The target is a bacterial PepSY domain-containing protein.

Target sequence: MTTNNLAVSRRRPGITCDEALRTARQDAEAVYGDLLPAYRITLVYRQDGWHVDYDLVQPLTAGGGPHYVIDGTTGQIVFKRYEQ

Starting antibody Fv, with heavy chain (HC) and light chain (LC) each numbered sequentially: VH: DVQLQESGPSLVKPSQTLSLTCSVTGDSITSGNWSWIRKFPGNRLEYMGFVGRNGYAIYNPSLKSRISITRDTSKNQYYLDLNSVTTEDTATYYCANNKGGYWGQGTLVTVSA VL: DIVLTQSPATLSVTPGNSVSLSCRASQSIMKYLHWYQQKSHESPRLLIKYANKLESGIPSRFSGSGSGTDFTLSINSVETEDFGMYFCQQRLLAIMTFGGGTKLEIK

Folding the sequences together gives this model.
């Protein structure tokens, strides 16, 4: 192991949480539109990027809204899933 | 005033692809979400799917890999392709805006040998 | 999957009387339910949005109520042009579903 493997332990994403939310909302509005007020949004930054999850606000309701992973460097959606 | 009109064949043979066109006037198809719905003999309605403003389509899981909904924004049209049809696909097919206020007149498609 | 169960399947009524049609959802859909009318040889016609909001151009004798899992379409003083099929539709999920319908017919 070389000194090049010394820890780079805390990296900030190049894309802010606001930029990630805006990207996810643009896609979600194109599909869910008027339904979006029924959802709450959870945003978490992880090793694979920003996770943006729309979940129904009403507890115990099955089904869900759109879910995204947005690359922390490029700001591109690298995963998305629409619920039925 | 928004108007939708279905067009396509009224008779399709089993195993073939059913292809329909919806022509939209009075609004741009890029401004809304556009659906296909069908009504079976016996009055059961099935929501087949829609194409959204982002050009992505979402499909009823019961139709999975058989269905494709696409659009041509330059013609202000969107399309249904249903592969590998059987007699159980005989229905009246409607195009509609996703909000449900505007519907085409419907077109009966019969699947028969 | 959200299943909508409509009852009764057929409802016979004399014009002038009032009726109520039931739609029950397999899970809560809050108020994200629409009602449609479809007469013979016609396209579906939107009557009620979001459980209780009357669509423009629909007569005021139509009304909707309910939330969660239990919804009702009411027609006050049924007229002869009201006979036909009535469908509920959930709009909570991206792939919407319809109820099985209630046929409103002359008694």
């Amino acid at each position: 192991m070389t000194t090049n493997n010394l820890a780079v332990s805390r990296r900030r994403p190049g894309i802010t949480c606001d930029e990630a939310l805006r990207t996810a909302r643009q896609d979600a509005e194109a599909v869910y539109g008027d339904l979006l007020p029924a959802y709450r949004i959870t945003l978490v930054y992880r090793q694979d990027g920003w996770h943006v999850d729309y979940d129904l606000v009403q507890p115990l309701t099955a089904g869900g809204g759109p879910h995204y992973v947005i690359d922390g460097t490029t700001g591109q959606i690298v995963f998305k899933r629409y619920e039925q | 005033d928004v108007q939708l009109q279905e067009s396509g064949p009224s008779l399709v043979k089993p195993s073939q692809t059913l292809s329909l066109t919806c022509s939209v006037t009075g609004d741009s198809i890029t401004s809304g979400n556009w659906s296909w719905i069908r009504k079976f003999p016996g009055n059961r309605l099935e929501y087949m799917g829609f194409v959204g403003r982002n050009g992505y389509a979402i499909y009823n899981p019961s139709l999975k890999s058989r269905i494709s909904i696409t659009r041509d924004t330059s013609k202000n049209q969107y399309y249904l392709d249903l592969n590998s049809v059987t007699t159980e696909d005989t229905a009246t097919y409607y195009c509609a805006n996703n909000k449900g206020g505007y519907w085409g007149q419907g077109t009966l498609v019969t699947v028969s040998a | 999957d959200i299943v909508l169960t409509q009852s009764p399947a057929t409802l016979s009524v004399t014009p002038g009387n009032s009726v109520s049609l039931s739609c029950r959802a397999s899970q809560s859909i809050m108020k994200y339910l629409h009602w449609y009318q479809q007469k013979s040889h016609e396209s579906p016609r939107l009557l009620i949005k979001y459980a209780n909001k009357l669509e423009s151009g629909i007569p005021s004798r139509f009304s909707g109520s309910g939330s969660g899992t239990d919804f009702t379409l009411s027609i006050n003083s049924v007229e002869t042009e009201d006979f036909g099929m009535y469908f509920c539709q959930q709009r909570l999920l991206a792939i919407m579903t319809f109820g099985g319908g209630t046929k409103l017919e002359i008694k």

All structures and binding outcomes here are predicted by computation, not measured.

The LC L92W variant is predicted to leave the binder far less able to bind the target. In the parent sequence, LC Leu92 sits in CDR-L3 and rests against target Leu56, one aliphatic side chain on another. With tryptophan there, the binder cannot be placed on the target with confidence, so there are no reliable new contacts to compare. The indole ring may be too large for the space. Leucine stays.

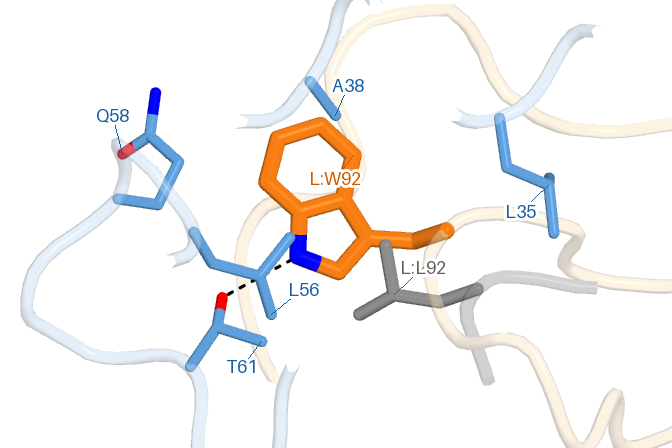
LC L92W near target Leu35, Ala38, Leu56, Gln58 and Thr61, with the old side chain in gray, the new one in orange and target residues in blue. Here and below, any dashes link polar atoms that lie close in one sampled model; the discussion ignores those that don't recur across predictions.

The HC Y56F variant is modelled to bind about as well as the parent sequence. HC Tyr56, in CDR-H2, lies against target Lys80. Phenylalanine keeps that contact and also meets target Tyr82. The ring appears to do the same job with or without its hydroxyl, and the mutation is not carried forward.

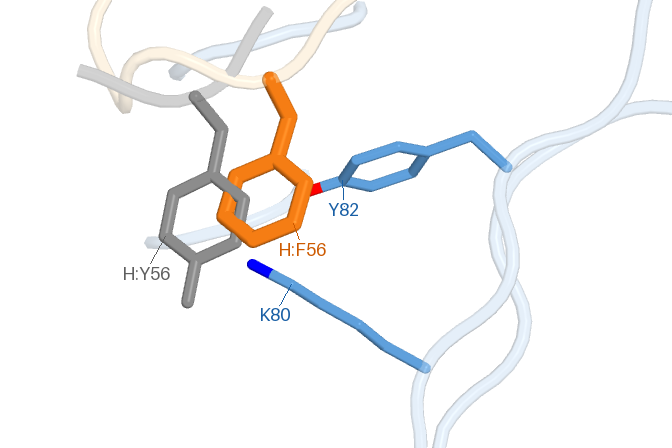
HC Y56F with target Lys80 and Tyr82.

LC L92F renders the binder far less potent in the prediction. The contact between LC Leu92 and target Leu56 gives way to a complex with no dependable arrangement. Phenylalanine is hydrophobic like leucine, so hydrophobicity alone does not seem to satisfy this position. Both aromatic replacements fare badly, which suggests that a broad, rigid ring fits poorly here. The parent sequence is unchanged.

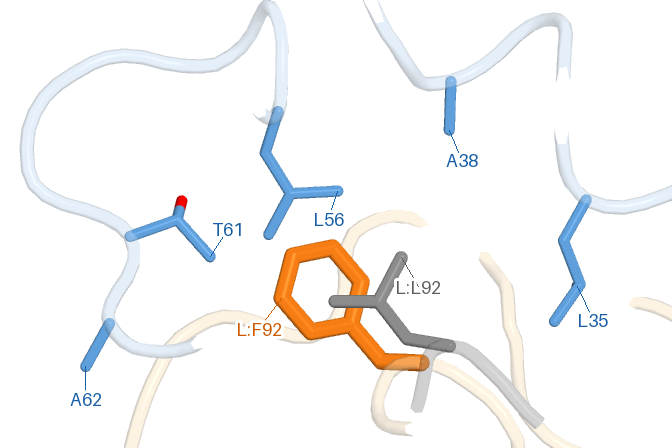
LC L92F laid onto the parent's pose, with target Leu35, Ala38, Leu56, Thr61 and Ala62.

If LC L93W is introduced, binding is expected to weaken sharply. LC Leu93, the next residue along CDR-L3, only grazes target Leu35, Gly63 and Gly64, and the tryptophan variant has no trustworthy binding geometry. Since leucine has so little contact to lose, the likelier explanation is that the added bulk crowds the target or distorts the loop. The mutation is dropped.

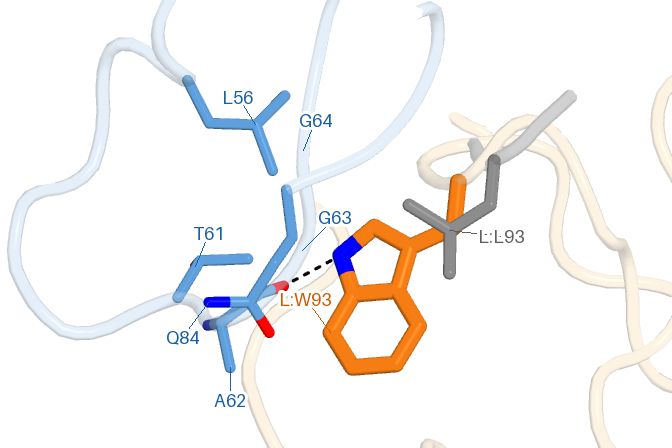
LC L93W with target Leu56, Thr61, Ala62, Gly63, Gly64 and Gln84.

If LC A94L is tested, it is predicted to come out ahead of the parent sequence. LC Ala94, also in CDR-L3, touches target Tyr32. Leucine holds that contact and extends to target Val31, which HC Phe50 and HC Ile58 already lie against. The longer, branched side chain probably fills space that a methyl group leaves open, letting both chains cover the same hydrophobic patch. LC A94L joins the parent sequence.

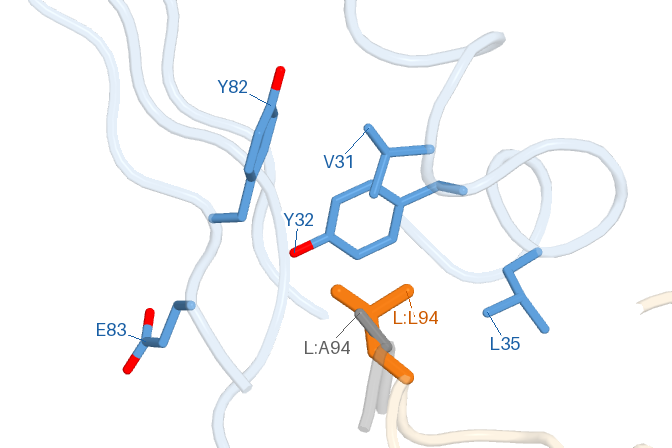
LC A94L with target Val31, Tyr32, Leu35, Tyr82 and Glu83.

The HC R53F variant is computed to leave the binder less able to bind the target. HC Arg53, in CDR-H2, hydrogen-bonds to the backbone of target Glu29 and sits against target Ala30, with which it also shares a backbone-to-backbone hydrogen bond. Phenylalanine touches both residues but bonds to neither. The hydrogen bonds from HC Asn33 to the target Val31 backbone and from HC Asn54 to target Asp27 disappear too. A nonpolar ring may suit this acidic stretch of helix less well than a flexible, positive side chain, and may unsettle its neighbours. Arginine is retained.

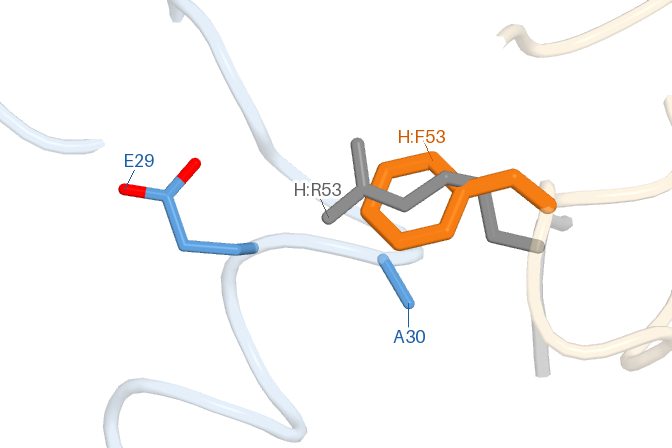
HC R53F with target Glu29 and Ala30.

The HC G52A variant is predicted to bind the target better. HC Gly52, in CDR-H2, only brushes target Ala30, whereas alanine settles against target Val31. Meanwhile HC Asn33 loses its hydrogen bond to the target Val31 backbone, and HC Arg53 loses its bonds to the backbone of target Glu29 and Ala30. Extra burial of the valine, perhaps with a stiffer loop, seems to outweigh these losses. The same bonds vanish with HC R53F, so their loss alone probably does not explain that setback. HC G52A is carried forward with LC A94L.

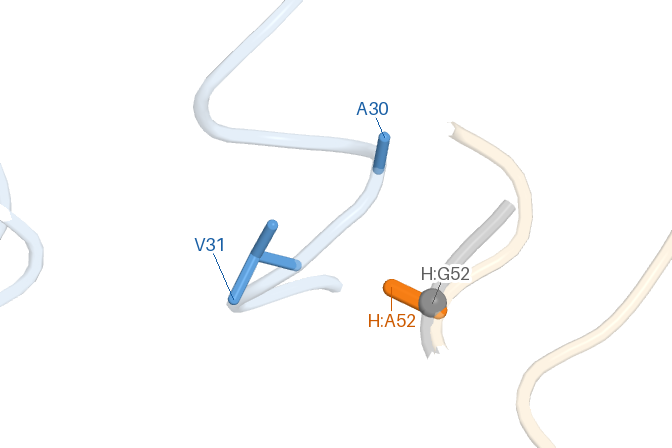
HC G52A with target Ala30 and Val31.

HC Y59F is expected to render the binder neither more nor less potent. HC Tyr59, farther along CDR-H2, makes only glancing contact with target Gln84, and phenylalanine has no consistent contact with the target. Removing a hydroxyl at the rim of the interface appears to matter little. The parent sequence keeps tyrosine.

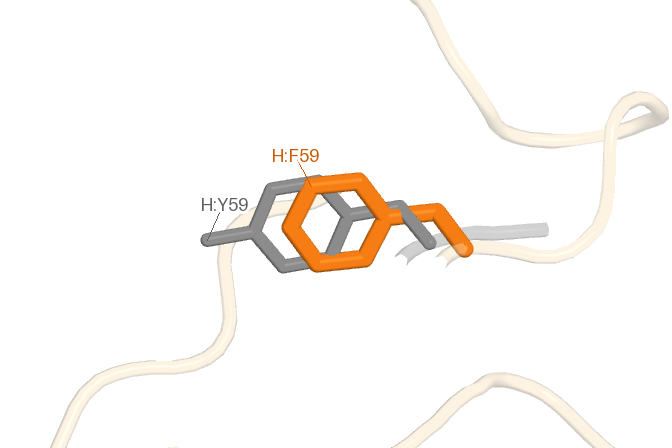
HC Y59F, with no target residue close enough to be drawn.

If HC N33Y is introduced, binding is predicted to weaken. In the parent sequence, HC Asn33 of CDR-H1 hydrogen-bonds to the backbone of target Ala30. Tyrosine bonds to the backbone of target Glu29 and Ala30 and presses against target Ala30 and Val31. HC Arg53 also regains its backbone bonds, and HC Lys99 forms a salt bridge with target Asp34.

Against these gains, HC Phe50 comes away from target Val31, and LC Tyr50 loses a hydrogen bond to target Asp34. One reading is that the large ring makes its contacts by displacing more valuable ones, so a busier interface need not be a better one. Asparagine stays.

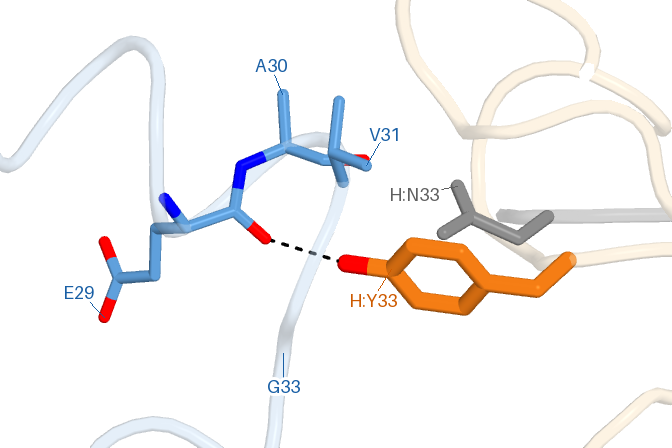
HC N33Y with target Glu29, Ala30, Val31 and Gly33.

If LC L94R is tested, it is expected to fall behind the parent sequence. LC Leu94 lies against target Val31 and Tyr32. Arginine keeps both contacts, reaches target Gln84 and hydrogen-bonds to the target Val31 backbone. Elsewhere, LC Tyr50 gains packing against target Asp34, while HC Ile58 loses contact with target Gln84. Placing a charge on a hydrophobic patch means stripping water from it, a cost the new bond probably does not repay. Leucine, favored over both alanine and arginine, remains.

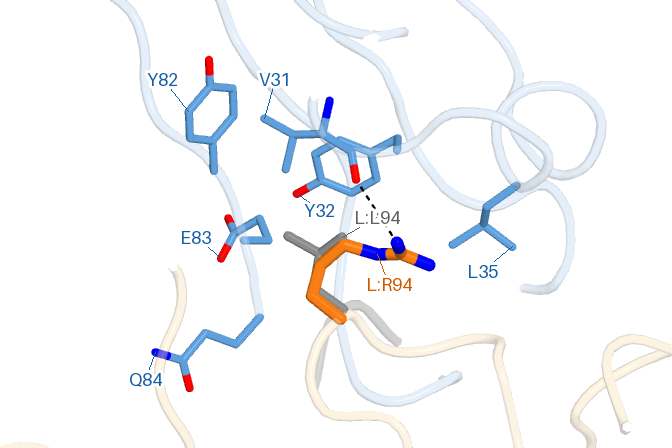
LC L94R with target Val31, Tyr32, Leu35, Tyr82, Glu83 and Gln84.

The LC I95V variant is modelled to leave the binder about as able to bind as before. LC Ile95, in CDR-L3, just skims target Gln84, and valine does the same. Trimming one carbon from a side chain so lightly engaged seems to change little, and the mutation is not adopted.

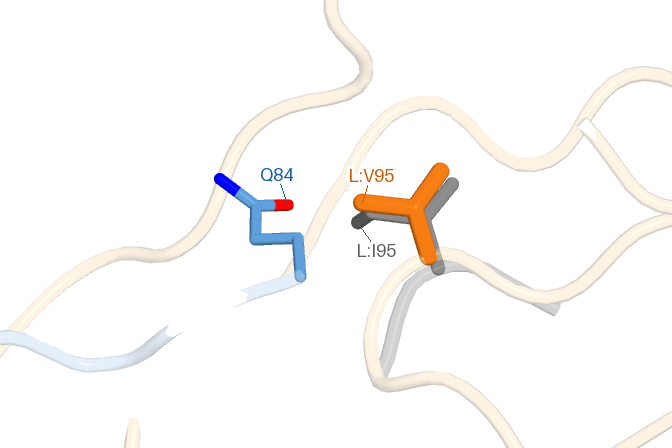
LC I95V with target Gln84.

The HC Y56D variant is computed to bind the target better. In the current parent sequence, HC Tyr56 rests on target Lys80 and Tyr82. Aspartate forms a salt bridge with the lysine and hydrogen-bonds to the tyrosine while still lying against it. It also brings its negative charge close to that of target Asp27, and HC Ile58 loses its contact with target Gln84.

The new polar pairings apparently outweigh these drawbacks. Since tyrosine and phenylalanine fare alike here, the position seems to gain more from complementing the lysine's charge than from covering it with a ring. HC Y56D enters the parent sequence.

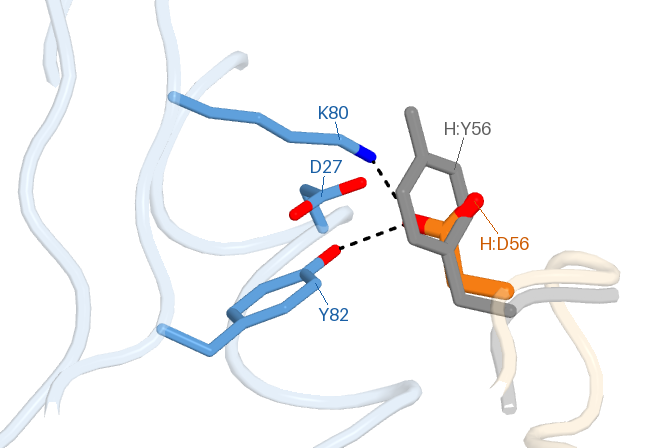
HC Y56D with target Asp27, Lys80 and Tyr82.

LC N52T leaves the binder's predicted potency about where it is. Neither asparagine nor threonine at this CDR-L2 position makes lasting contact with the target, which fits a neutral exchange of small polar residues. LC Gln27 loses its contact with target Leu60, at no evident cost. The parent sequence keeps asparagine.

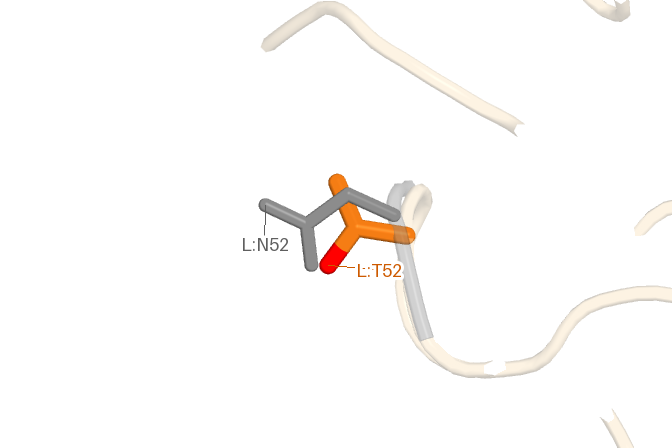
LC N52T, with no target residue near enough to show.

If LC L93Q is introduced, binding is expected to stay about the same. LC Leu93 has no stable target contact in the current parent sequence, and glutamine only lightly touches target Ala62, Gly63 and Gln84. LC Ile2 gains packing against target Ala62, as does LC Tyr50 against target Asp34, while LC Gln27 leaves target Leu60 and LC Leu92 leaves target Leu56.

These shifts may simply cancel. They also suggest that the trouble with rings at LC positions 92 and 93 lies in their bulk and shape more than in any lost leucine contact. The mutation is not kept.

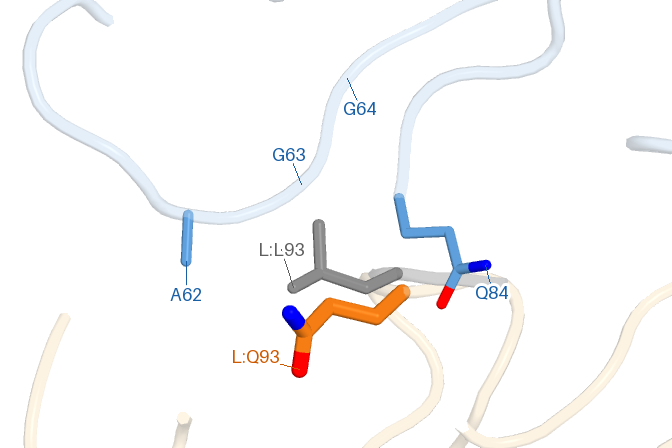
LC L93Q with target Ala62, Gly63, Gly64 and Gln84.

If HC G101T is tested, it is predicted to come out level with the parent sequence. HC Gly101, in CDR-H3, has no persistent contact with the target, and threonine adds none. The loop seems to accommodate the side chain without benefiting from it, so glycine stays.

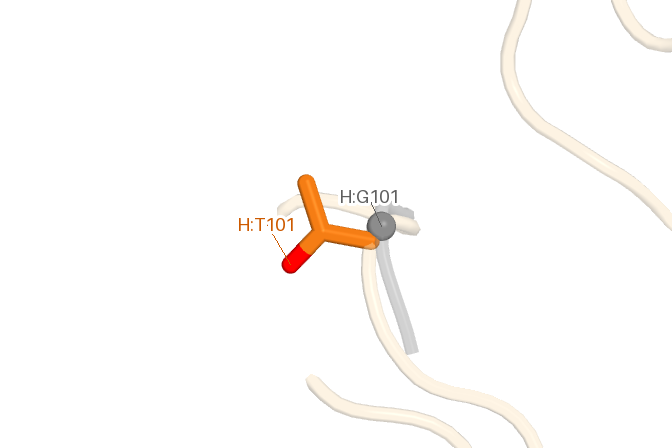
HC G101T, with no target residue within drawing range.

The best design overall carries LC A94L, HC G52A and HC Y56D. It is predicted to bind far better than the starting antibody, and its interface is modelled with confidence.

Final sequence: VH: DVQLQESGPSLVKPSQTLSLTCSVTGDSITSGNWSWIRKFPGNRLEYMGFVARNGDAIYNPSLKSRISITRDTSKNQYYLDLNSVTTEDTATYYCANNKGGYWGQGTLVTVSA VL: DIVLTQSPATLSVTPGNSVSLSCRASQSIMKYLHWYQQKSHESPRLLIKYANKLESGIPSRFSGSGSGTDFTLSINSVETEDFGMYFCQQRLLLIMTFGGGTKLEIK

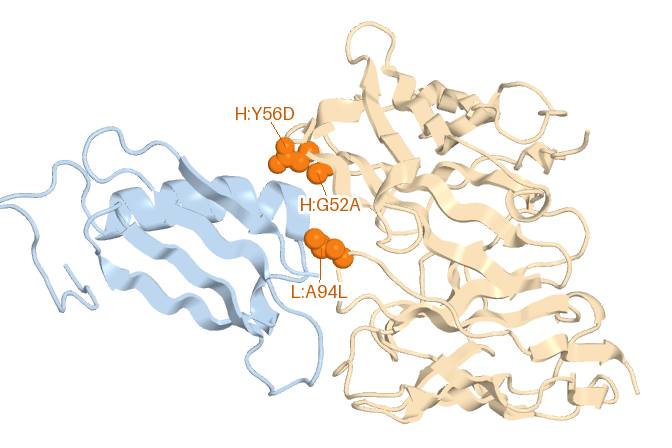
The whole final complex, with the target in pale blue, the binder in pale orange and the side chains changed by LC A94L, HC G52A and HC Y56D as orange spheres.

The predictions favor a binder that surrounds target Val31 with well-fitted nonpolar side chains. HC Phe50, HC Ala52, HC Ile58 and LC Leu94 all meet there, with the leucine also covering target Tyr32 and the isoleucine target Tyr82. Modest aliphatic additions suit this patch: a methyl at HC position 52 and a leucine at LC position 94.

Beside that patch, they favor polar partners. HC Asp56 pairs with target Lys80 and Tyr82, HC Asn54 bonds to target Asp27 and Tyr82, and the compact HC Asn33 bonds to the backbone of target Ala30 and, in the final complex, Val31 again. Arginine is preferred to phenylalanine at HC position 53, against target Ala30. The light chain extends the interface through LC Leu92 on target Leu56, LC Tyr50 on target Asp34, and CDR-L1 along target Leu35, Ala38, Gln58 and Leu60, though of these binder positions only LC Leu92 is probed by mutation.

The predictions most strongly disfavor aromatic rings at LC position 92 and tryptophan at LC position 93. They also argue against arginine at LC position 94 and tyrosine at HC position 33, even though both add contacts. Mild changes at the rim or away from the target, as at HC positions 59 and 101 and LC positions 52 and 95, leave predicted binding about the same.